User: What chemical problem does this site on a biotin/lipoyl-containing protein from Streptomyces pose for a minibinder?
Target sequence: MTTTTHAEQLFRLPDLGEGLTDAEIVEWKVAVGDTVTIDQIVVEVETAKAAVEVPVPYAGRVLRLHAEAGTPLAVGEPLITVGAAAPGGNGGRGPGPDGRSAAGPAPETAVPGPANGAGA
Starting binder: SSPYERFYAALDEFRRKFGPDENAFQLRFLAINMLIGIKKAKRRGEDPREAKRRYISMMRAKASEYGNEEFARFVDEVERVVDEIIQ

Co-folded model of the target and the binder:
Amino acid sequence: MTTTTHAEQLFRLPDLGEGLTDAEIVEWKVAVGDTVTIDQIVVEVETAKAAVEVPVPYAGRVLRLHAEAGTPLAVGEPLITVGAAAPGGNGGRGPGPDGRSAAGPAPETAVPGPANGAGA
Amino acid sequence: SSPYERFYAALDEFRRKFGPDENAFQLRFLAINMLIGIKKAKRRGEDPREAKRRYISMMRAKASEYGNEEFARFVDEVERVVDEIIQ
């Protein structure tokens, strides 16, 4: 018997480069229930060398944030879980107050861009 | 189109071509942080070329490690685009 399955994608803190092995969570840019798109910045972390913004490689709804701001996290440890979006959900007109403000500062924030701020 | 639009278009095209490949994601991660670093430097009156050089160096090392010419071409393209942004 197969129980109900929903695709959950666990994203672990990725290689931060420069030989870094851990970071401290500074600020989450998303909350549980938000919709995210691929390569959207979800969290800012601080390393021994710099602040780094971490994008997510999945699209969908944020199901869980695995660490709190102010706490350390090692490379390879759970960071965020993203799951199936609501049925029929589309970017741009999706649920909740998405877009510019809900996504927080994108790498190109404050620039409205010609395409309504999509990825700009 | 603006160089910012072309930057994100390059990321999107690369992502579509390589899908969930972890090495491709690593390059996009570095490219995104390069752009962030360039923008922060410009706001602070610092030299944005330092951020560019740092991240391009890391991306080139990764592309070389993987031996994939498509990855190297992605790095070439984003480098050209950020040069316009720095301009």
């Amino acid at each position: 018997m197969t129980t109900t399955t929903h695709a959950e994608q666990l994203f672990r803190l990725p290689d931060l480069g420069e030989g870094l092995t851990d970071a401290e969570i500074v600020e989450w840019k998303v909350a549980v229930g938000d919709t995210v798109t691929i390569d959207q910045i979800v969290v800012e972390v601080e390393t021994a060398k710099a602040a780094v913004e971490v994008p997510v490689p999945y699209a969908g709804r944020v199901l869980r944030l695995h660490a709190e701001a102010g706490t350390p996290l090692a490379v390879g440890e759970p960071l965020i879980t993203v799951g199936a979006a609501a049925p029929g959900g589309n970017g741009g007109r999706g649920p909740g107050p998405d877009g510019r403000s809900a996504a927080g500062p994108a790498p190109e924030t404050a620039v409205p861009g010609p395409a309504n701020g999509a990825g700009a | 189109s603006s160089p910012y639009e072309r930057f994100y278009a390059a990321l999107d095209e690369f992502r579509r071509k390589f899908g969930p490949d972890e090495n491709a994601f690593q390059l996009r991660f570095l490219a995104i942080n390069m752009l962030i670093g360039i923008k922060k430097a410009k706001r602070r009156g610092e030299d944005p070329r330092e951020a560019k050089r740092r991240y391009i160096s890391m991306m080139r090392a990764k592309a070389s490690e993987y031996g994939n010419e498509e990855f190297a071409r992605f790095v070439d393209e984003v480098e050209r685009v950020v040069d316009e942004i720095i301009q």

Advisor: The site mixes nonpolar side chains with acidic ones and exposed backbone, so a binder must bury the former while finding partners for the polar groups. The starting design mainly uses helix 2, laying Phe25 and Phe29 over the target's Phe11, Pro14, Leu16, Val52, Pro55 and Pro57. Around them, the binder's Arg28, Arg54 and Lys62 pair with the target's Asp39, Glu18 and Asp15, respectively. All structures and binding outcomes here are computed, not measured.

User: Is the first candidate, N33Y, predicted to bind less or more avidly than the starting design?

Advisor: Far less avidly, by prediction. The binder's Asn33, on helix 2, hydrogen-bonds to the backbone of target Glu53. With tyrosine, no reliable bound arrangement emerges. The ring may be too bulky for a small polar side chain's job. The starting design remains the running best.

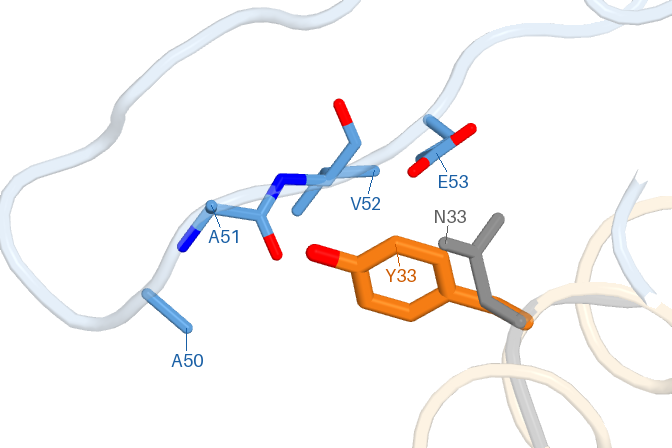
N33Y laid onto the earlier pose near target Val52 and Glu53, with the old side chain gray, the new one orange and the target blue. The close-ups each come from a single predicted structure, whose polar contacts are dashed; the text goes by what most predictions agree on, which may be fewer bonds.

User: Could F25V boost the binder's predicted avidity?

Advisor: No, it is predicted to reduce binding. Phe25, on helix 2, spans the target's Phe11, Pro14, Pro55 and Pro57. Valine reaches only Pro57, and the binder moves. This broad nonpolar patch seems to need more surface than valine offers, so the mutation is dropped.

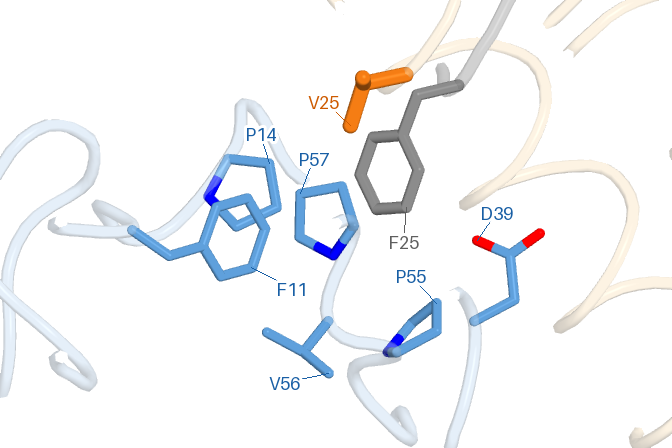
F25V beside target Phe11, Pro14, Pro55 and Pro57.

User: How does binding shift, if at all, with L35K?

Advisor: It isn't predicted to shift appreciably. Neither leucine nor lysine at this helix 2 position keeps hold of the target. The binder moves and its Lys39 leaves target Glu108, apparently at little cost. The running best stands.

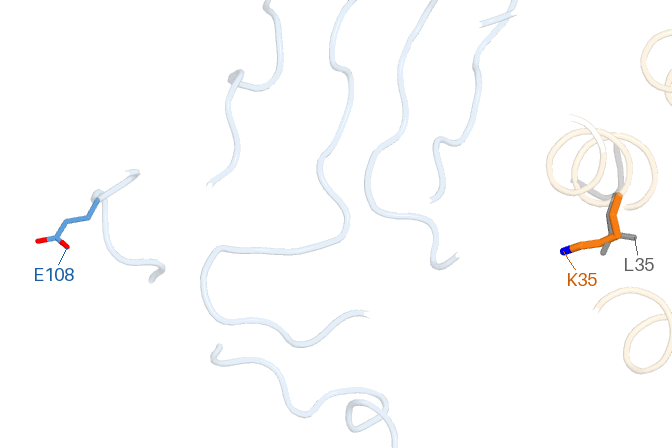
L35K with target Glu108.

User: After L30Y, how well does this binder bind?

Advisor: Better than before, the model predicts. Leu30, on helix 2, has no lasting contact, whereas tyrosine rests against target Leu16 and hydrogen-bonds to the backbone of Asp15 and Gly17. As the binder resettles, its Gln26 leans on target Asp15 and its Phe29 reaches Pro14. The longer, flat side chain appears to engage a loop that leucine misses. This becomes the running best.

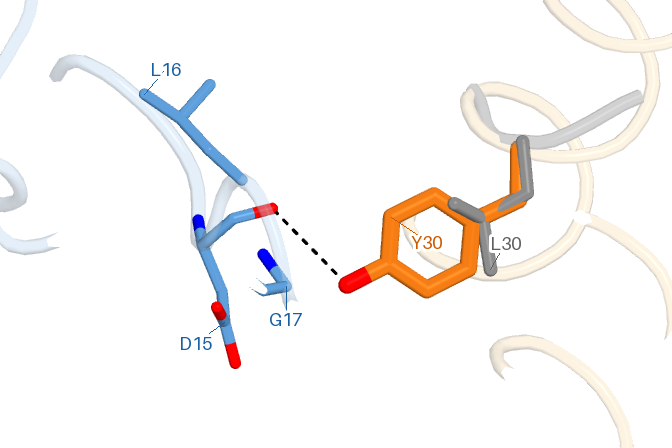
L30Y beside target Asp15, Leu16 and Gly17.

User: Is the candidate with L11M, Y30I, I36L and R54E predicted to be the better binder?

Advisor: No, predicted worse. Ile30 gives up the tyrosine's loop contacts, and Glu54, on helix 3, loses arginine's salt bridge to target Glu18, substituting a like charge. Leu36 still meets target Glu53, while Met11, on helix 1, only grazes target Asp39. Either loss could be responsible, and none of these mutations is kept.

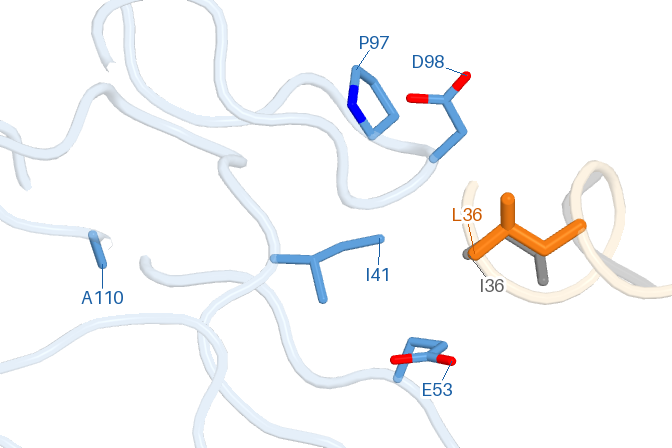
I36L with target Ile41 and Glu53.

User: Is E46A expected to bind less or more avidly than the running best?

Advisor: About equally avidly, by prediction. This binder loop position engages the target as neither glutamate nor alanine, so its charge seems unimportant. Glu46 stays.

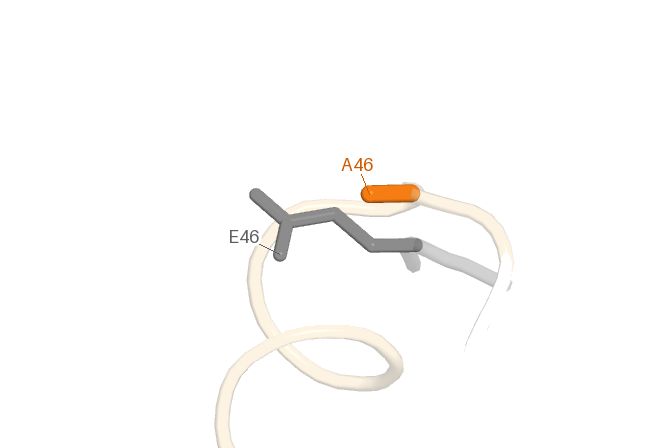
E46A, with no target residue close enough to draw.

User: Could N68D boost the computed avidity?

Advisor: No, binding is expected to stay level. This loop position is also away from the target with either side chain. Some contacts lapse elsewhere, including binder Phe25 with target Pro14, without evident cost. The mutation is set aside.

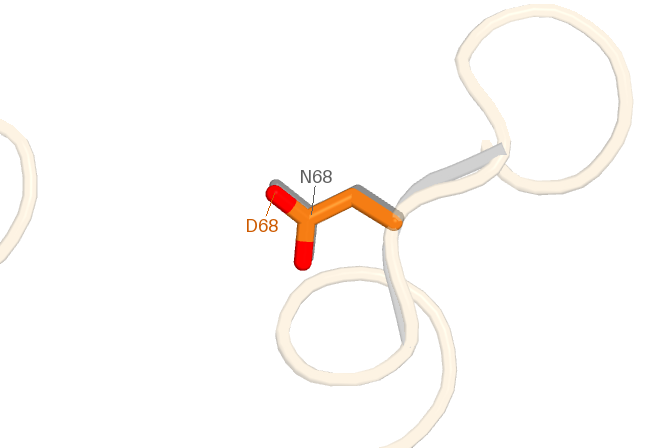
N68D, with the old binder laid onto the new pose and no target residue close enough to draw.

User: Can you tell me how binding shifts with R43T?

Advisor: It essentially doesn't in the model. Arg43, late in helix 2, has no stable partner on the target, and neither does threonine. Removing the charge breaks no salt bridge across the interface. The running best is unchanged.

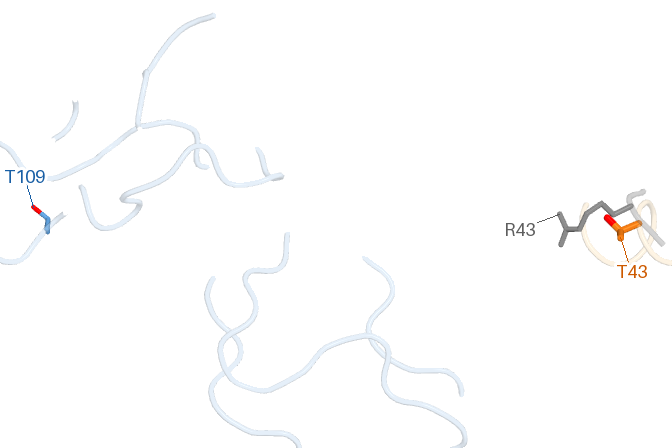
R43T with target Thr109.

User: And after R43Q, how well does it bind?

Advisor: About as well as before, by prediction. Glutamine finds no partner either, suggesting that this position tolerates different polar side chains. Arg43 stays.

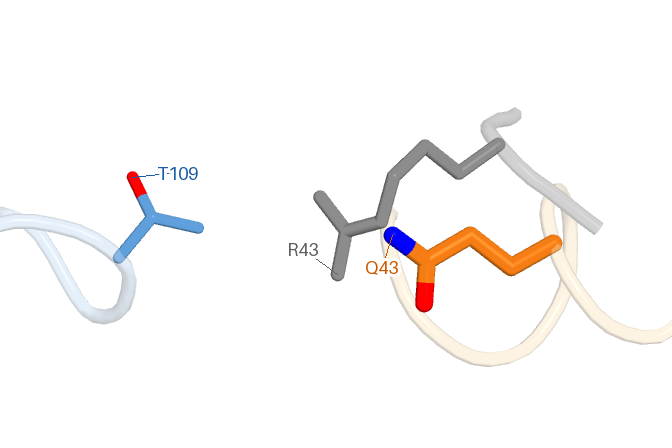
R43Q with target Thr109.

User: Is the candidate with Y8R, D12R, K40R and D76E predicted to bind better?

Advisor: No, predicted comparable. Positions 8 and 12 on helix 1 and 76 on helix 4 form no persistent contacts before or after. On helix 2, Lys40's salt bridge to target Glu53 gives way to Arg40 brushing Ala51. Extra positive charge without acidic partners seems to buy little, and nothing carries forward.

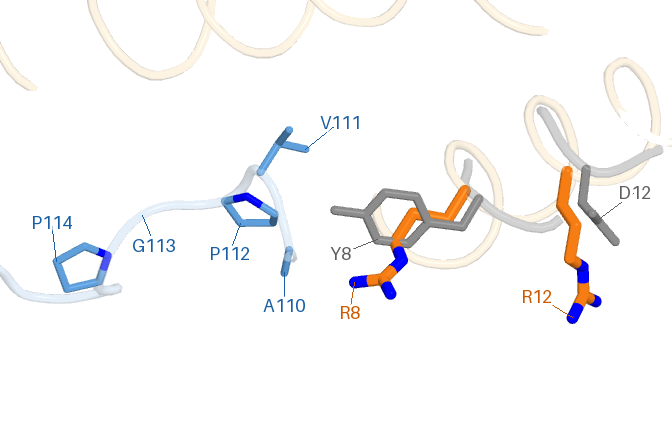
Y8R and D12R with the target stretch from Ala110 to Pro114.

User: With F25Y, I32H, K40T and R43S, is the binder expected to hold less or more avidly?

Advisor: About equally avidly, as modelled. Tyr25 keeps phenylalanine's contacts and adds a hydrogen bond to the backbone of target Pro55. His32 trades isoleucine's contacts with target Asp39 and Pro55 for contact with Ile41 and a hydrogen bond to Glu53. Thr40 loses the salt bridge to Glu53, and Ser43 remains unengaged. Gains and losses may cancel, and the running best stands.

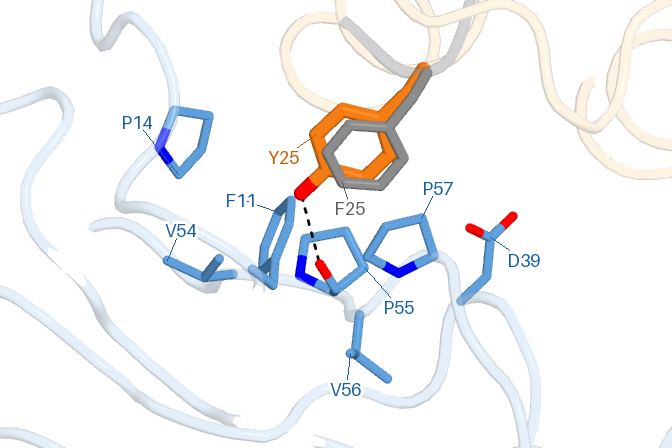
F25Y beside target Phe11, Pro14, Pro55 and Pro57.

User: Could F25H, R28E, M58A and K62R boost the predicted avidity?

Advisor: No, they are predicted to reduce binding sharply. No dependable complex emerges, so the explanation rests on the old contacts. Histidine brings polarity to Phe25's nonpolar patch, and Glu28 puts an acid where arginine pairs with target Asp39. On helix 3, alanine removes the methionine lying against target Gly17 and Glu18, while Arg62 preserves the charge that pairs with Asp15. The blame cannot be divided, and all are dropped.

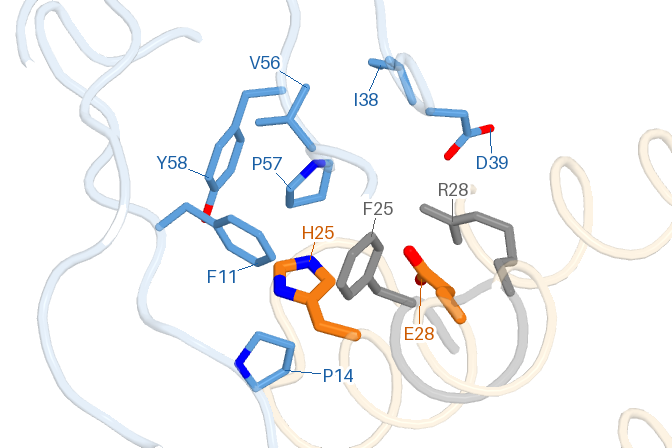
F25H and R28E with target Phe11, Pro14, Asp39 and Pro57.

User: How does binding shift with R15Q, F29W, K39V and R54W?

Advisor: It shifts far downward in the prediction. Trp29 keeps most of phenylalanine's contacts and hydrogen-bonds to the backbone of target Glu53, but the binder moves, and its Gln26 and Tyr30 lose their hydrogen bonds to target Asp15. Trp54 touches target Glu18 without a salt bridge. Gln15 still meets target Ile38, and Val39 picks up Val111. The lost polar pairings may outweigh the additions, and the candidate is discarded.

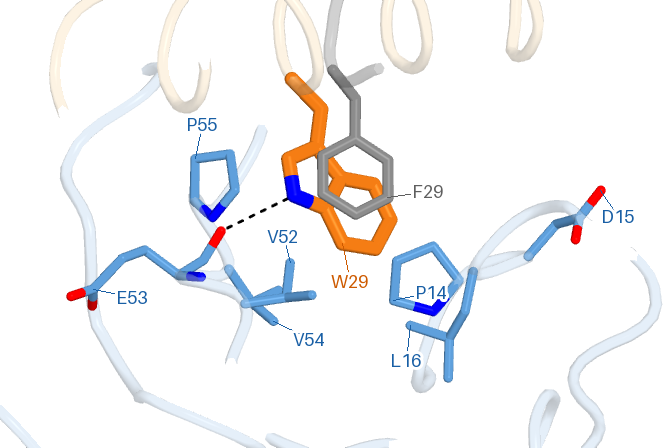
F29W among target Pro14, Leu16, Val52, Glu53 and Pro55.

User: After Y8E, F25Y, F29I and K39D, how well does it bind?

Advisor: Far less well than before, the model predicts. Phe29 covers the target's Pro14, Leu16, Val52, Val54 and Pro55, but isoleucine retains only Pro55. Tyr25 keeps its patch and again bonds to Pro55's backbone, while Glu8 and Asp39 of the binder find no partners. Losing the central ring is a plausible cause, though it isn't tested alone. None is kept.

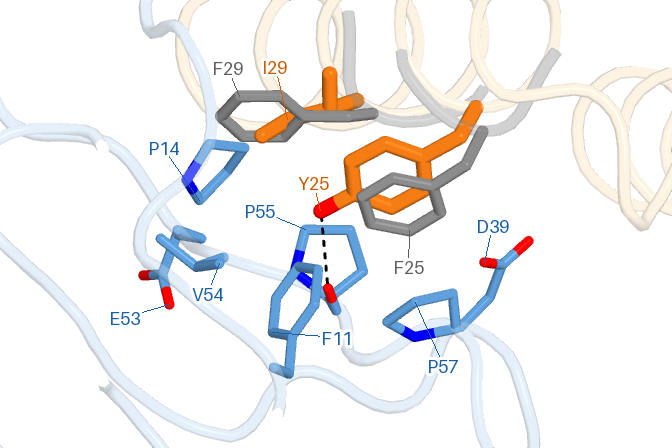
F25Y and F29I with target Phe11, Pro14, Pro55 and Pro57.

User: Is Y30V predicted to be the better binder here?

Advisor: No, predicted far worse. Valine loses all of tyrosine's contacts with target Asp15, Leu16 and Gly17, and binder Gln26 also lets go of Asp15. A short, branched side chain apparently cannot reach this loop, and it suits a helix less well too. Tyr30 stays.

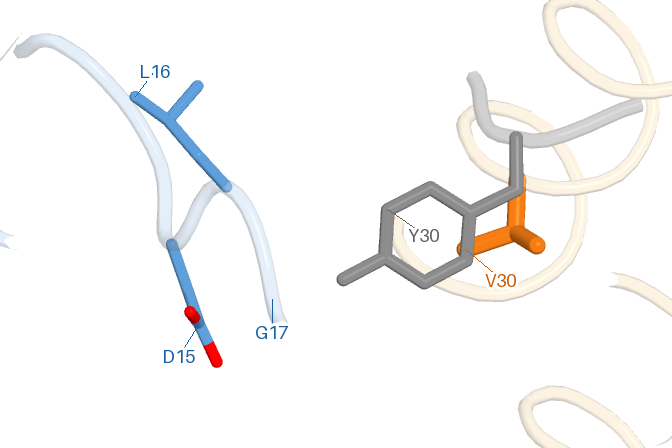
Y30V beside target Asp15, Leu16 and Gly17.

User: Are F25L, Y30F, N33F and K62Q expected to make it bind less or more avidly?

Advisor: Far less avidly, the model suggests. Leu25 merely skims target Pro57, Phe30 touches only Gly17, and Gln62 loses the salt bridge to Asp15. Phe33 exchanges asparagine's backbone hydrogen bond for contacts with target Leu16, Val52, Val54 and Pro55, while binder Phe29 slides toward target Phe11 and Pro57. The new ring at 33 may displace its neighbor, but no mutation is isolated. The running best holds.

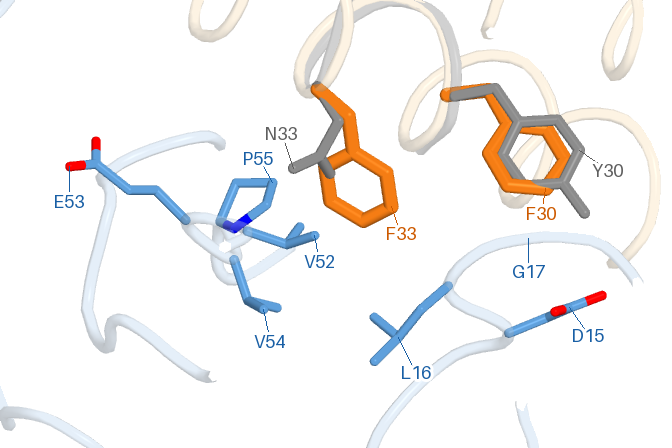
N33F and Y30F near target Leu16, Gly17, Val52 and Pro55, with the old binder laid onto the new pose.

User: Could Y30F alone boost the modelled avidity?

Advisor: No, binding is predicted to stay level. Phenylalanine cannot make tyrosine's backbone hydrogen bonds, yet it lies against target Leu16 and Gly17. Since leucine and valine are predicted to fare worse here, the aromatic ring seems to matter more than the hydroxyl. Tyr30 is retained.

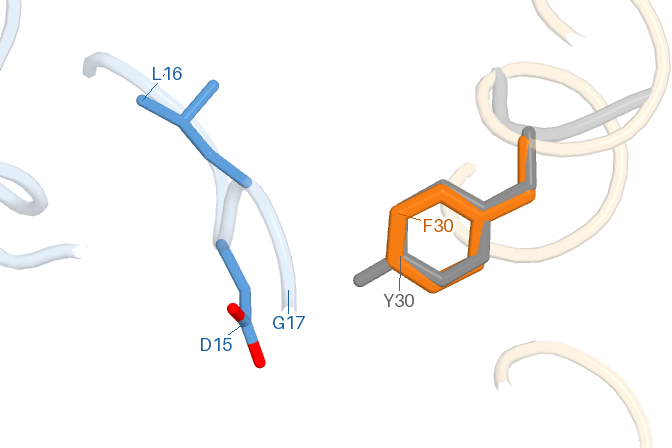
Y30F beside target Asp15, Leu16 and Gly17.

User: How does binding shift with F7Y, P20G, F74W and I85M?

Advisor: It shifts upward in the prediction. Position 7 is on helix 1, 20 in a loop, and 74 and 85 on helix 4. None engages the target before or after, so the contacts don't explain the gain. An effect on the binder's own fold is possible, but no single mutation can be credited. All are carried into the running best.

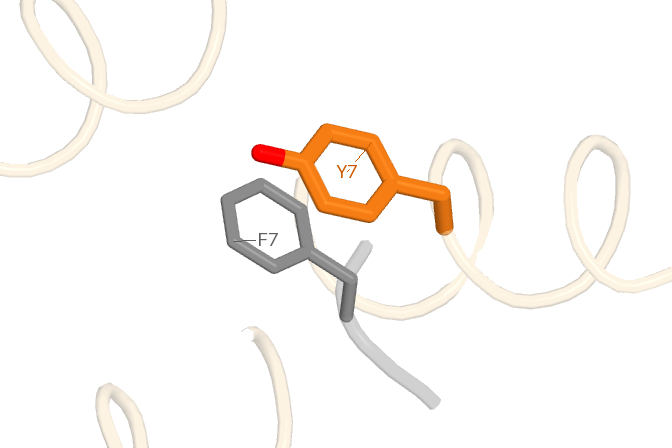
F7Y, with no target residue close enough to draw.

User: Which design is best overall?

Advisor: That last candidate, carrying F7Y, P20G, L30Y, F74W and I85M. It is predicted to bind far better than the starting design, with a confidently modelled interface.
Final binder: SSPYERYYAALDEFRRKFGGDENAFQLRFYAINMLIGIKKAKRRGEDPREAKRRYISMMRAKASEYGNEEFARWVDEVERVVDEMIQ

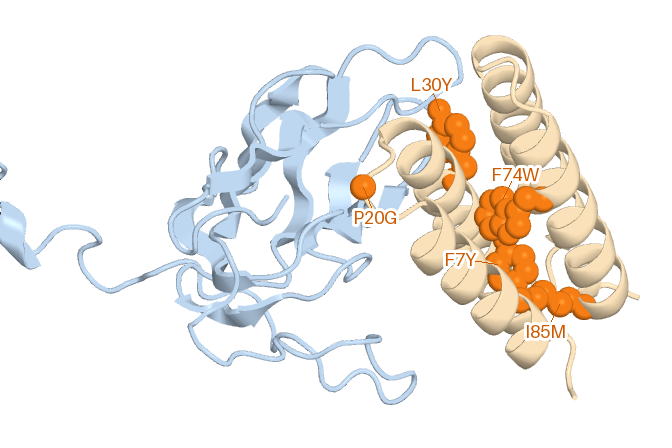
The whole final complex, with the target pale blue, the binder pale orange and side chains that differ from the start as orange spheres.

User: What does this target want from a binder?

Advisor: The predictions favor aromatic rings on helix 2: phenylalanine, or perhaps tyrosine, at 25 over the target's Phe11, Pro55 and Pro57; phenylalanine at 29 against Pro14, Leu16, Val52 and Pro55; and tyrosine or phenylalanine at 30 along the loop from Asp15 to Gly17.

Around them, the favored design uses Gln26 and Asn33 to hydrogen-bond to the target's backbone, and Ile32, Ile36 and Met58 for side-chain contact. Its Arg28, Arg54 and Lys62 pair with target Asp39, Glu18 and Asp15, although those bridges are only ever changed alongside other mutations.

The predictions argue against valine at 25 or 30 and a bulky ring at 33. With less certainty, because the evidence comes from combined mutations, they also disfavor shrinking or enlarging Phe29 and removing or reversing the positive charges that face the target's acids.